# Nanobody replacements against a SnoaL-like polyketide cyclase

The target is a SnoaL-like polyketide cyclase from Streptomycetaceae.

Target sequence: MAAQDAAGNGWSAVGYFYTALSTGDAGLMADAVDQDWTDVPSHPGLGTGVAGAEQLVGEIRSVFPDLTENITAVSRGGDRVHVSLLHCGTHSAEFAGVPATYKYVCFRGEETHTITHGLISTTEHWEDIDQFRKEVGA

Starting nanobody, numbered sequentially along the chain: EVQLVESGGGLVQTGGSLRLSCTASGSISKFFLMGWYRQVPGTQYELVAGILNNGVIFYEDSVKGRFTISRDNAKNTLYLQMNSLKPEDTGMYYCAGFDVMRPKDSWGQGTQVTVSS

This is the structural model for those sequences.
């Protein structure tokens, strides 16, 4: 059975995406995102495609080396998969304008993945920065 | 390599129920993600229900409220309870598990569900 497109709603791709982030196994992004993947919002130094997604793993784990992506809900509308989660980790480098505090914190995230041919083509994300700042005492 | 075997399919009248089982030859706790997929011949596989390692569950909209996914790690078994079945639920149902180590995906052989009017 050819399973590459089996998750037309991107179930396995989304799973690999968060597993890459939670484990630091950036190579799993090849099972998660397509060659044109973009992060929204992004920053000038972040690439696209699989290489960009692998770079993201490294960047976020440089801030939170013990990052876990704790999914709390998943829903779908058409080709879009919505994920509610808690980002948890030890704040070990500058994030959201706050220098490292070395506190272990959790803050909410809401992310929407657009699925194209079974892989993620766009990730839109929002982080509860006010919660993050409160949790680290900033 | 973990083998998955589905059972419990069959012919049922509209409004009826079936319980599918997916029994693994080894521990299912190795899968960070499992799901039940269905296929009508000539179409792509569709995820019906999924379960994450942490217990978070997803259902396709067309089955919400009628189907229930569950797993029993001690028995290495994934279940799908299908209630209020409709002819549109007819198809081959597959159990799948996804791992970070190769082989990345494991699939059963499928079990046929046929819902008659």
């Amino acid at each position: 059975m050819a399973a590459q497109d089996a998750a037309g709603n991107g179930w396995s791709a989304v799973g690999y995406f968060y597993t890459a982030l939670s484990t630091g196994d950036a190579g799993l992004m090849a099972d998660a995102v397509d060659q044109d993947w973009t992060d929204v919002p992004s920053h000038p130094g972040l690439g696209t495609g699989v290489a960009g997604a692998e770079q993201l793993v490294g960047e976020i784990r440089s801030v939170f080396p013990d990052l876990t992506e704790n999914i709390t809900a998943v829903s779908r509308g058409g080709d879009r998969v919505h994920v509610s989660l808690l980002h948890c980790g030890t704040h070990s480098a500058e994030f959201a304008g706050v220098p490292a505090t070395y506190k272990y914190v959790c803050f909410r995230g809401e992310e929407t993945h657009t699925i194209t041919h079974g892989l993620i083509s766009t990730t839109e994300h929002w982080e509860d920065i006010d919660q993050f700042r409160k949790e680290v005492g900033a | 390599e973990v083998q998955l075997v589905e059972s419990g399919g069959g012919l049922v009248q509209t409004g009826g129920s079936l319980r599918l089982s997916c029994t693994a030859s080894g521990s299912i706790s190795k899968f960070f993600l499992m799901g039940w997929y269905r296929q009508v011949p000539g179409t792509q596989y569709e995820l019906v229900a999924g379960i994450l390692n942490n217990g978070v569950i997803f259902y396709e909209d067309s089955v919400k409220g009628r189907f229930t996914i569950s797993r029993d790690n001690a028995k290495n078994t994934l279940y799908l309870q299908m209630n209020s079945l409709k002819p549109e639920d007819t198809g081959m149902y597959y159990c799948a598990g996804f791992d970070v180590m190769r082989p990345k995906d494991s699939w059963g052989q499928g079990t046929q569900v046929t819902v008659s009017s």

All structures and binding effects here are computed, so however plausible they seem, none is a measurement.

## Step 1: valine 56 to serine, aspartate 99 to glycine

The binder's Val56, in CDR2, rests on target Ile71 and Thr72, while the backbone of Asp99, in CDR3, hydrogen-bonds to target Tyr16. What happens when both shrink?

Result: Predicted binding is much weaker, and no reliable pose emerges. Lost nonpolar surface or a looser CDR3 could be responsible.

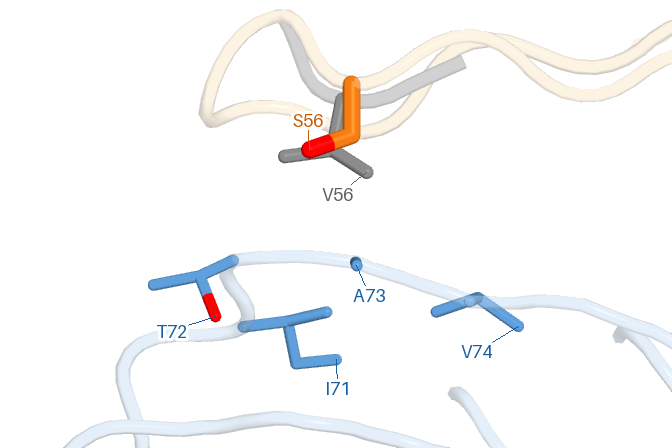
Valine 56 to serine near target Ile71 to Val74, with the old side chain gray, the new one orange and target residues blue. In every panel, a dashed line is a polar contact in that particular model; only those that persist from model to model count as bonds in the text.

## Step 2: leucine 52 to proline

Leu52 in CDR2 lies against target Trp11 and Ile71. Can proline take its place?

Result: The variant is predicted to bind far worse, with no convincing placement. Proline has less reach and restricts the backbone, which may distort the loop.

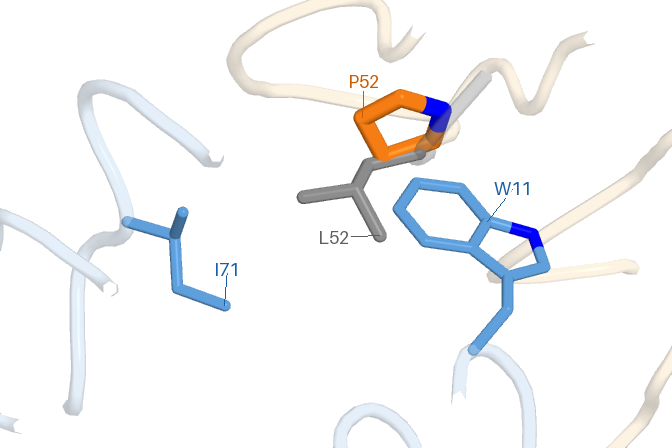
Leucine 52 to proline, overlaid on the earlier pose, with target Trp11 and Ile71.

## Step 3: leucine 33 to phenylalanine, phenylalanine 58 to aspartate

Leu33 in CDR1 touches target Trp11 and Ser12. Phe58 in CDR2 covers target Trp11 and Val74 through Arg76. How do added bulk and a new charge fare?

Result: The pair is predicted to weaken binding greatly, and the pose is uncertain. Either crowding or charge beside Trp11 might explain it.

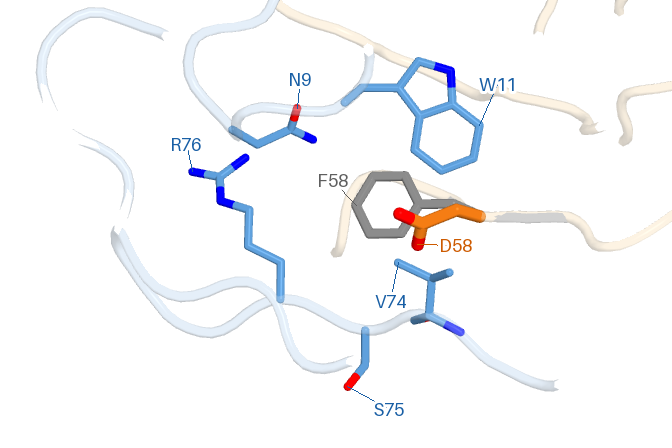
Phenylalanine 58 to aspartate, overlaid on the earlier pose, with target Trp11, Val74 and Arg76.

## Step 4: isoleucine 51 to aspartate, phenylalanine 58 to tyrosine

Ile51 in CDR2 only grazes target Trp11, whereas Phe58 sits against it. Can both become more polar?

Result: Predicted binding is far weaker, without a dependable pose. Position 51 usually faces a nanobody's core, so a charge might disturb the fold, though the tyrosine may also contribute.

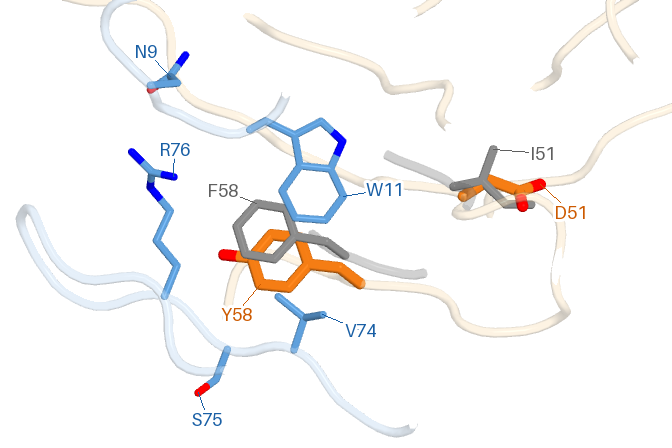
Isoleucine 51 to aspartate and phenylalanine 58 to tyrosine, with target Trp11, Val74 and Arg76.

## Step 5: aspartate 105 to tryptophan

Asp105 in CDR3 just brushes target Ala3. What does a large aromatic do here?

Result: It is predicted to strengthen binding, and this design becomes the incumbent. Trp105 meets target Ala7, Trp11 and Ser12, probably burying surface that aspartate left open. The pose also shifts: binder Pro103 gains contact with target Tyr16 as Phe32 and Asp99 lose theirs, and Leu52 leaves target Trp11.

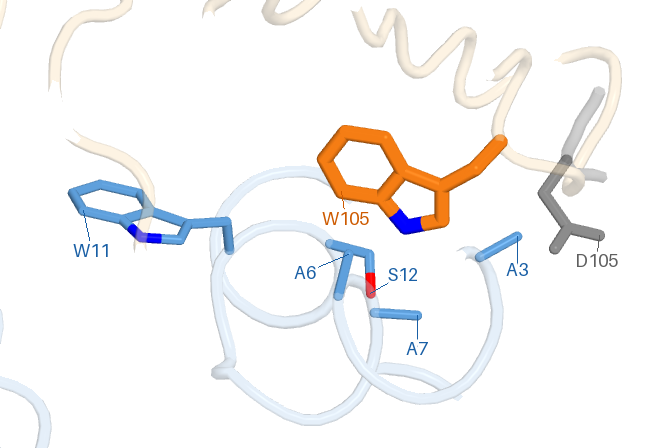
Aspartate 105 to tryptophan, with target Ala3, Ala7, Trp11 and Ser12.

## Step 6: phenylalanine 32 to tryptophan

Phe32 in CDR1 now contacts target Gly15 and Ile71. Is there room for a second ring?

Result: The variant is predicted to bind better and takes over as incumbent, keeping Trp105. Trp32 lies on target Val14 and Gly15. Glycine leaves an open patch on the helix, which the broader ring plausibly covers well.

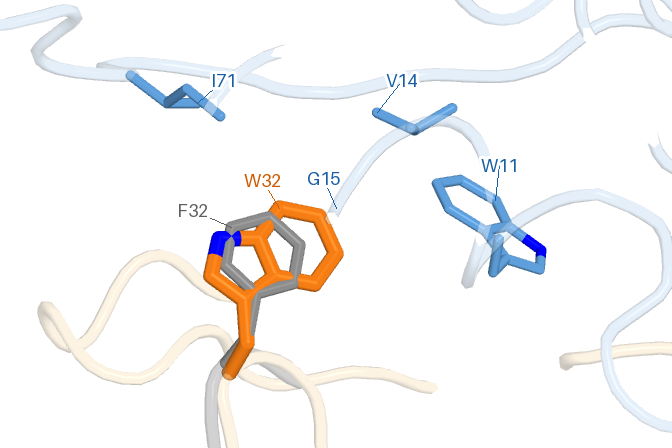
Phenylalanine 32 to tryptophan, with target Val14, Gly15 and Ile71.

## Step 7: phenylalanine 98 to methionine

Phe98 in CDR3 sits against target Ser12 and Tyr16. Must it be aromatic?

Result: Predicted binding is about the same, so the incumbent stays. Met98 keeps Ser12 but loses Tyr16, while CDR2 regains contacts with target Ala73, Ser75 and Arg76. A flexible nonpolar chain seems an adequate substitute.

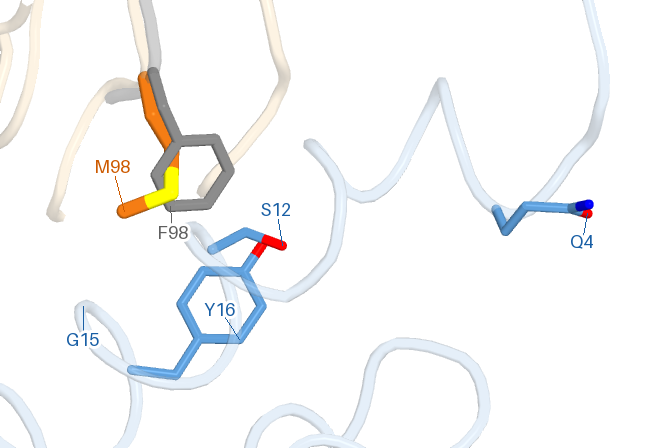
Phenylalanine 98 to methionine, with target Ser12 and Tyr16.

## Step 8: valine 56 to isoleucine, phenylalanine 98 to tyrosine

Val56 touches target Thr72, and Phe98 touches target Ser12 and Tyr16. What if each grows slightly?

Result: Together they are predicted to weaken binding sharply. Ile56 still meets Thr72, but Tyr98 trades Ser12 for Gly15, and binder Val100 loses target Gly15 and Thr19. CDR3 may be seated less well, though neither replacement is isolated here.

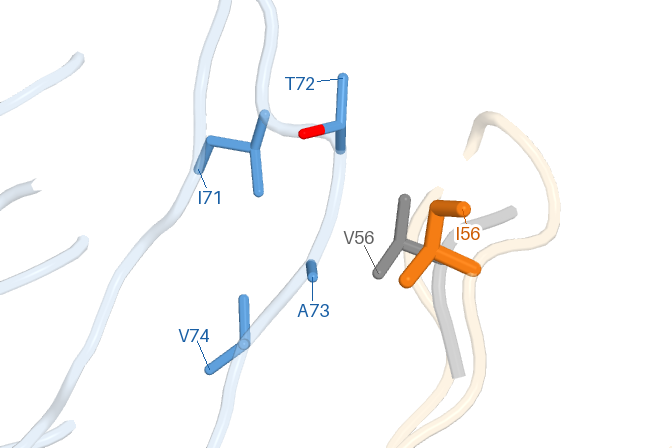
Valine 56 to isoleucine, with target Ile71 to Val74.

## Step 9: phenylalanine 58 to aspartate

Phe58 rests on target Trp11 and Val74, with Arg76 nearby. How does an acid fare as the only replacement?

Result: The design is predicted to bind much worse. Asp58 forms a salt bridge with Arg76 and a hydrogen bond to Trp11, but binder Trp105 loses Trp11. The polar bonds apparently cannot repay the loss of nonpolar cover.

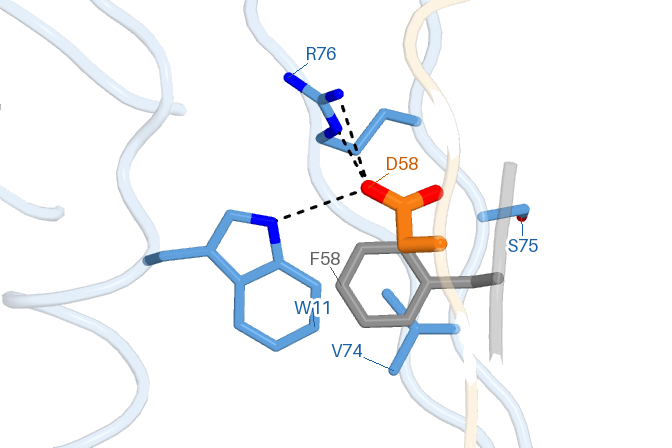
Phenylalanine 58 to aspartate, with target Trp11, Val74 and Arg76.

## Step 10: aspartate 99 to serine, proline 103 to lysine

In CDR3, Asp99 has no lasting target contact, and Pro103 leans on target Tyr16. What follows from making the loop more positive?

Result: Predicted binding is stronger, and both replacements join the incumbent. Lys103 keeps Tyr16 and adds a salt bridge to target Asp31, while Ser99 makes no steady contact. The bridge is an attractive explanation, but removing the acid may also help.

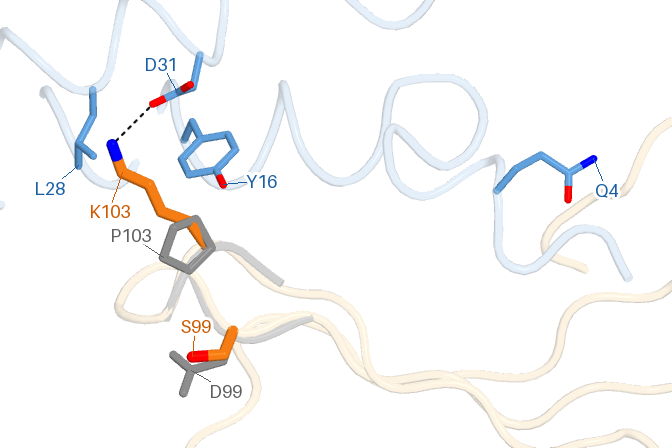
Aspartate 99 to serine and proline 103 to lysine, with target Tyr16, Leu28 and Asp31.

## Step 11: leucine 33 to asparagine

Leu33 presses against target Trp11. Will a polar side chain of similar size serve?

Result: Predicted binding is far weaker, and the binder finds no trustworthy pose. The tryptophan probably needs a nonpolar neighbour, since an amide is costly to bury.

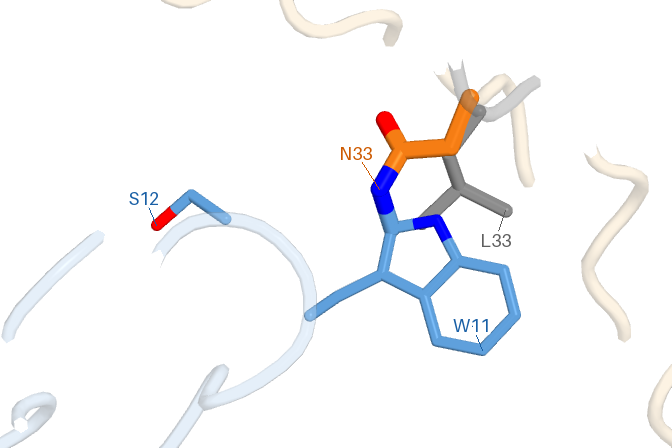
Leucine 33 to asparagine, with target Trp11 and Ser12.

## Step 12: phenylalanine 98 to tyrosine

Phe98 still contacts target Ser12 and Tyr16. How much does one hydroxyl matter?

Result: This replacement alone is predicted to weaken binding greatly. Tyr98 retains both contacts and even hydrogen-bonds to Tyr16, while binder Tyr94 loses target Met1. These contacts do not explain so large an effect.

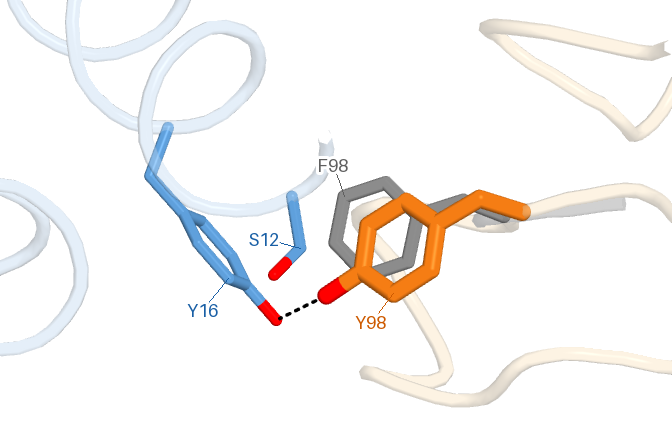
Phenylalanine 98 to tyrosine, with target Ser12 and Tyr16.

## Step 13: phenylalanine 58 to leucine, lysine 104 to serine

Phe58 covers target Trp11 and Val74, while Lys104 in CDR3 now has no persistent partner. Can both be trimmed?

Result: Predicted binding is essentially unchanged, and the incumbent remains. Leu58 keeps both contacts, and Ser104 skims target Tyr16. Nonpolar character at 58 seems to matter more than a ring.

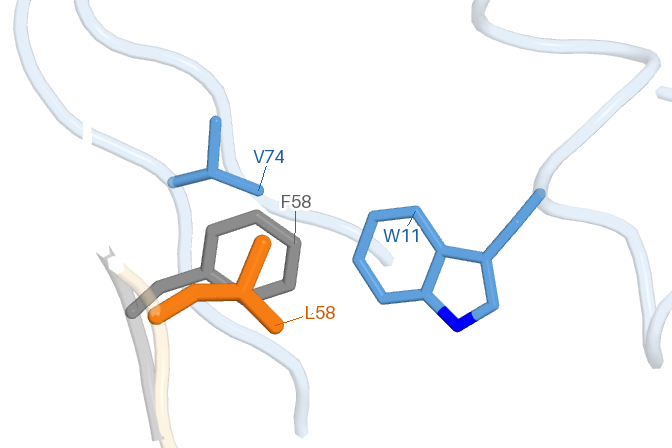
Phenylalanine 58 to leucine, with target Trp11 and Val74.

## Step 14: phenylalanine 58 to tyrosine, phenylalanine 98 to aspartate

Phe58 meets target Trp11 and Val74, and Phe98 meets target Ser12 and Tyr16. What if both gain polar groups?

Result: The variant is predicted to bind worse. Tyr58 extends to Ser75 and Arg76. Asp98 hydrogen-bonds to Ser12 but loses Tyr16, and binder Trp105 leaves target Trp11. Reduced packing on the helix may be the cost, with blame unassigned between the two.

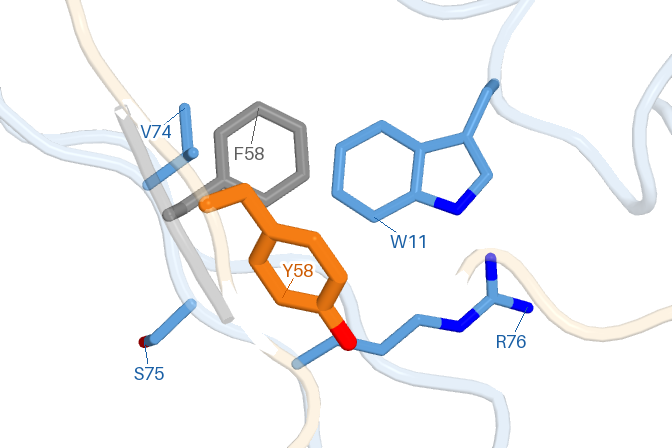
Phenylalanine 58 to tyrosine, with target Trp11 and Val74 to Arg76.

## Step 15: phenylalanine 58 to glycine, valine 100 to methionine

Phe58 lies on target Trp11 and Val74, and Val100 in CDR3 on target Gly15, Tyr16 and Thr19. Can one side chain go while the other lengthens?

Result: Much weaker binding is predicted. Gly58 hardly reaches Val74, and Met100 loses Thr19. Uncovering Trp11 is a likely cause, although methionine may share responsibility.

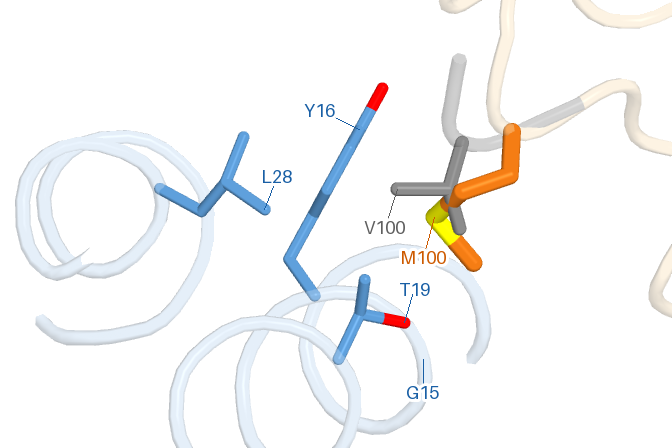
Valine 100 to methionine, with target Gly15, Tyr16, Thr19 and Leu28.

## Step 16: tryptophan 32 to valine

Trp32 spans target Val14 and Gly15. Is a small nonpolar residue enough?

Result: Valine is predicted to weaken binding severely, leaving the pose unresolved. It is probably too short to cover the patch that phenylalanine and tryptophan both reach.

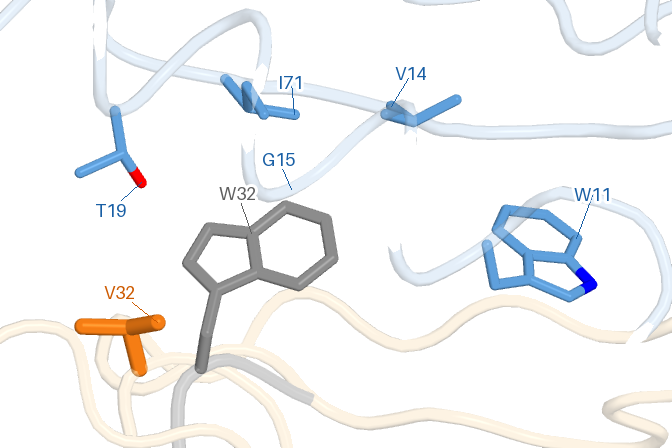
Tryptophan 32 to valine, with target Val14 and Gly15.

## Step 17: phenylalanine 98 to glycine

Phe98 abuts target Ser12 and Tyr16. What happens without any side chain here?

Result: The design is predicted to bind far worse. Gly98 holds no stable target contact, presumably leaving a gap that phenylalanine or methionine fills.

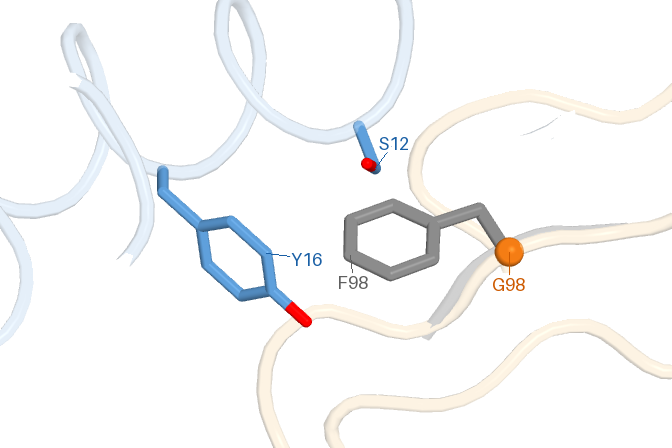
Phenylalanine 98 to glycine, with target Ser12 and Tyr16.

## Step 18: valine 56 to tyrosine, phenylalanine 98 to tyrosine

Val56 sits on target Thr72 and Ala73, and Phe98 on target Ser12 and Tyr16. How do two tyrosines fare?

Result: Predicted binding is much weaker, and no credible pose is found. Tyr98 was already unfavorable alone in step 12, so the effect of Tyr56 remains unclear.

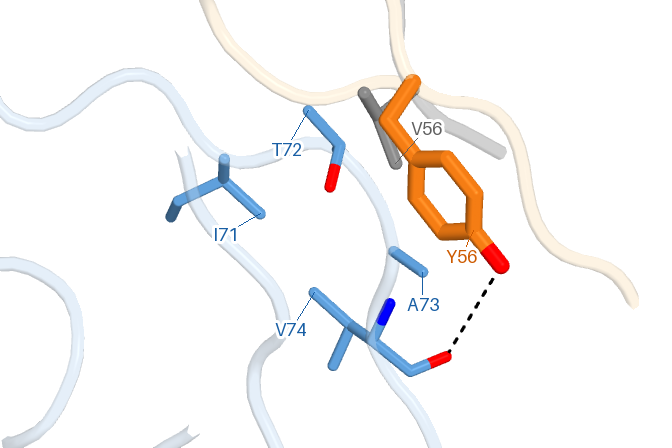
Valine 56 to tyrosine, with target Ile71 to Val74.

## The final design

The best design is the incumbent from step 10, carrying Trp32, Ser99, Lys103 and Trp105. It is predicted to bind far better than the starting nanobody, with a confidently modelled interface.

Final sequence: EVQLVESGGGLVQTGGSLRLSCTASGSISKFWLMGWYRQVPGTQYELVAGILNNGVIFYEDSVKGRFTISRDNAKNTLYLQMNSLKPEDTGMYYCAGFSVMRKKWSWGQGTQVTVSS

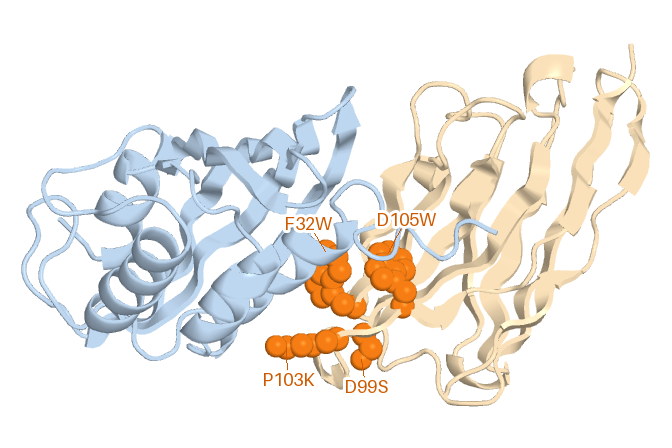
The final complex, with the target pale blue, the binder pale orange and side chains that differ from the start as orange spheres.

## What this target wants from a binder

The predictions favor nonpolar cover for the target helix running through Trp11 to Thr19. Target Trp11 is surrounded by binder Leu33, Leu47, Phe58 and Trp105, and leucine appears acceptable at 58. Target Val14 and Gly15 suit a broad aromatic at binder position 32, preferably tryptophan. Target Ser12 and Tyr16 suit phenylalanine at 98, with methionine about as good and Val100 packing alongside.

At the edges, the favored design pairs Lys103 with target Asp31, a replacement tested only together with Ser99. Binder Leu52, Asn54 and Val56 hold the target strand from Ile71 to Ala73, and framework residues hydrogen-bond to the backbone of the target's N-terminal loop.

The predictions argue against valine at 32, asparagine at 33, proline at 52, aspartate at 58, and tyrosine or glycine at 98. They favor preserving nonpolar packing on the helix, since new polar bonds at 58 and 98 accompany weaker predicted binding.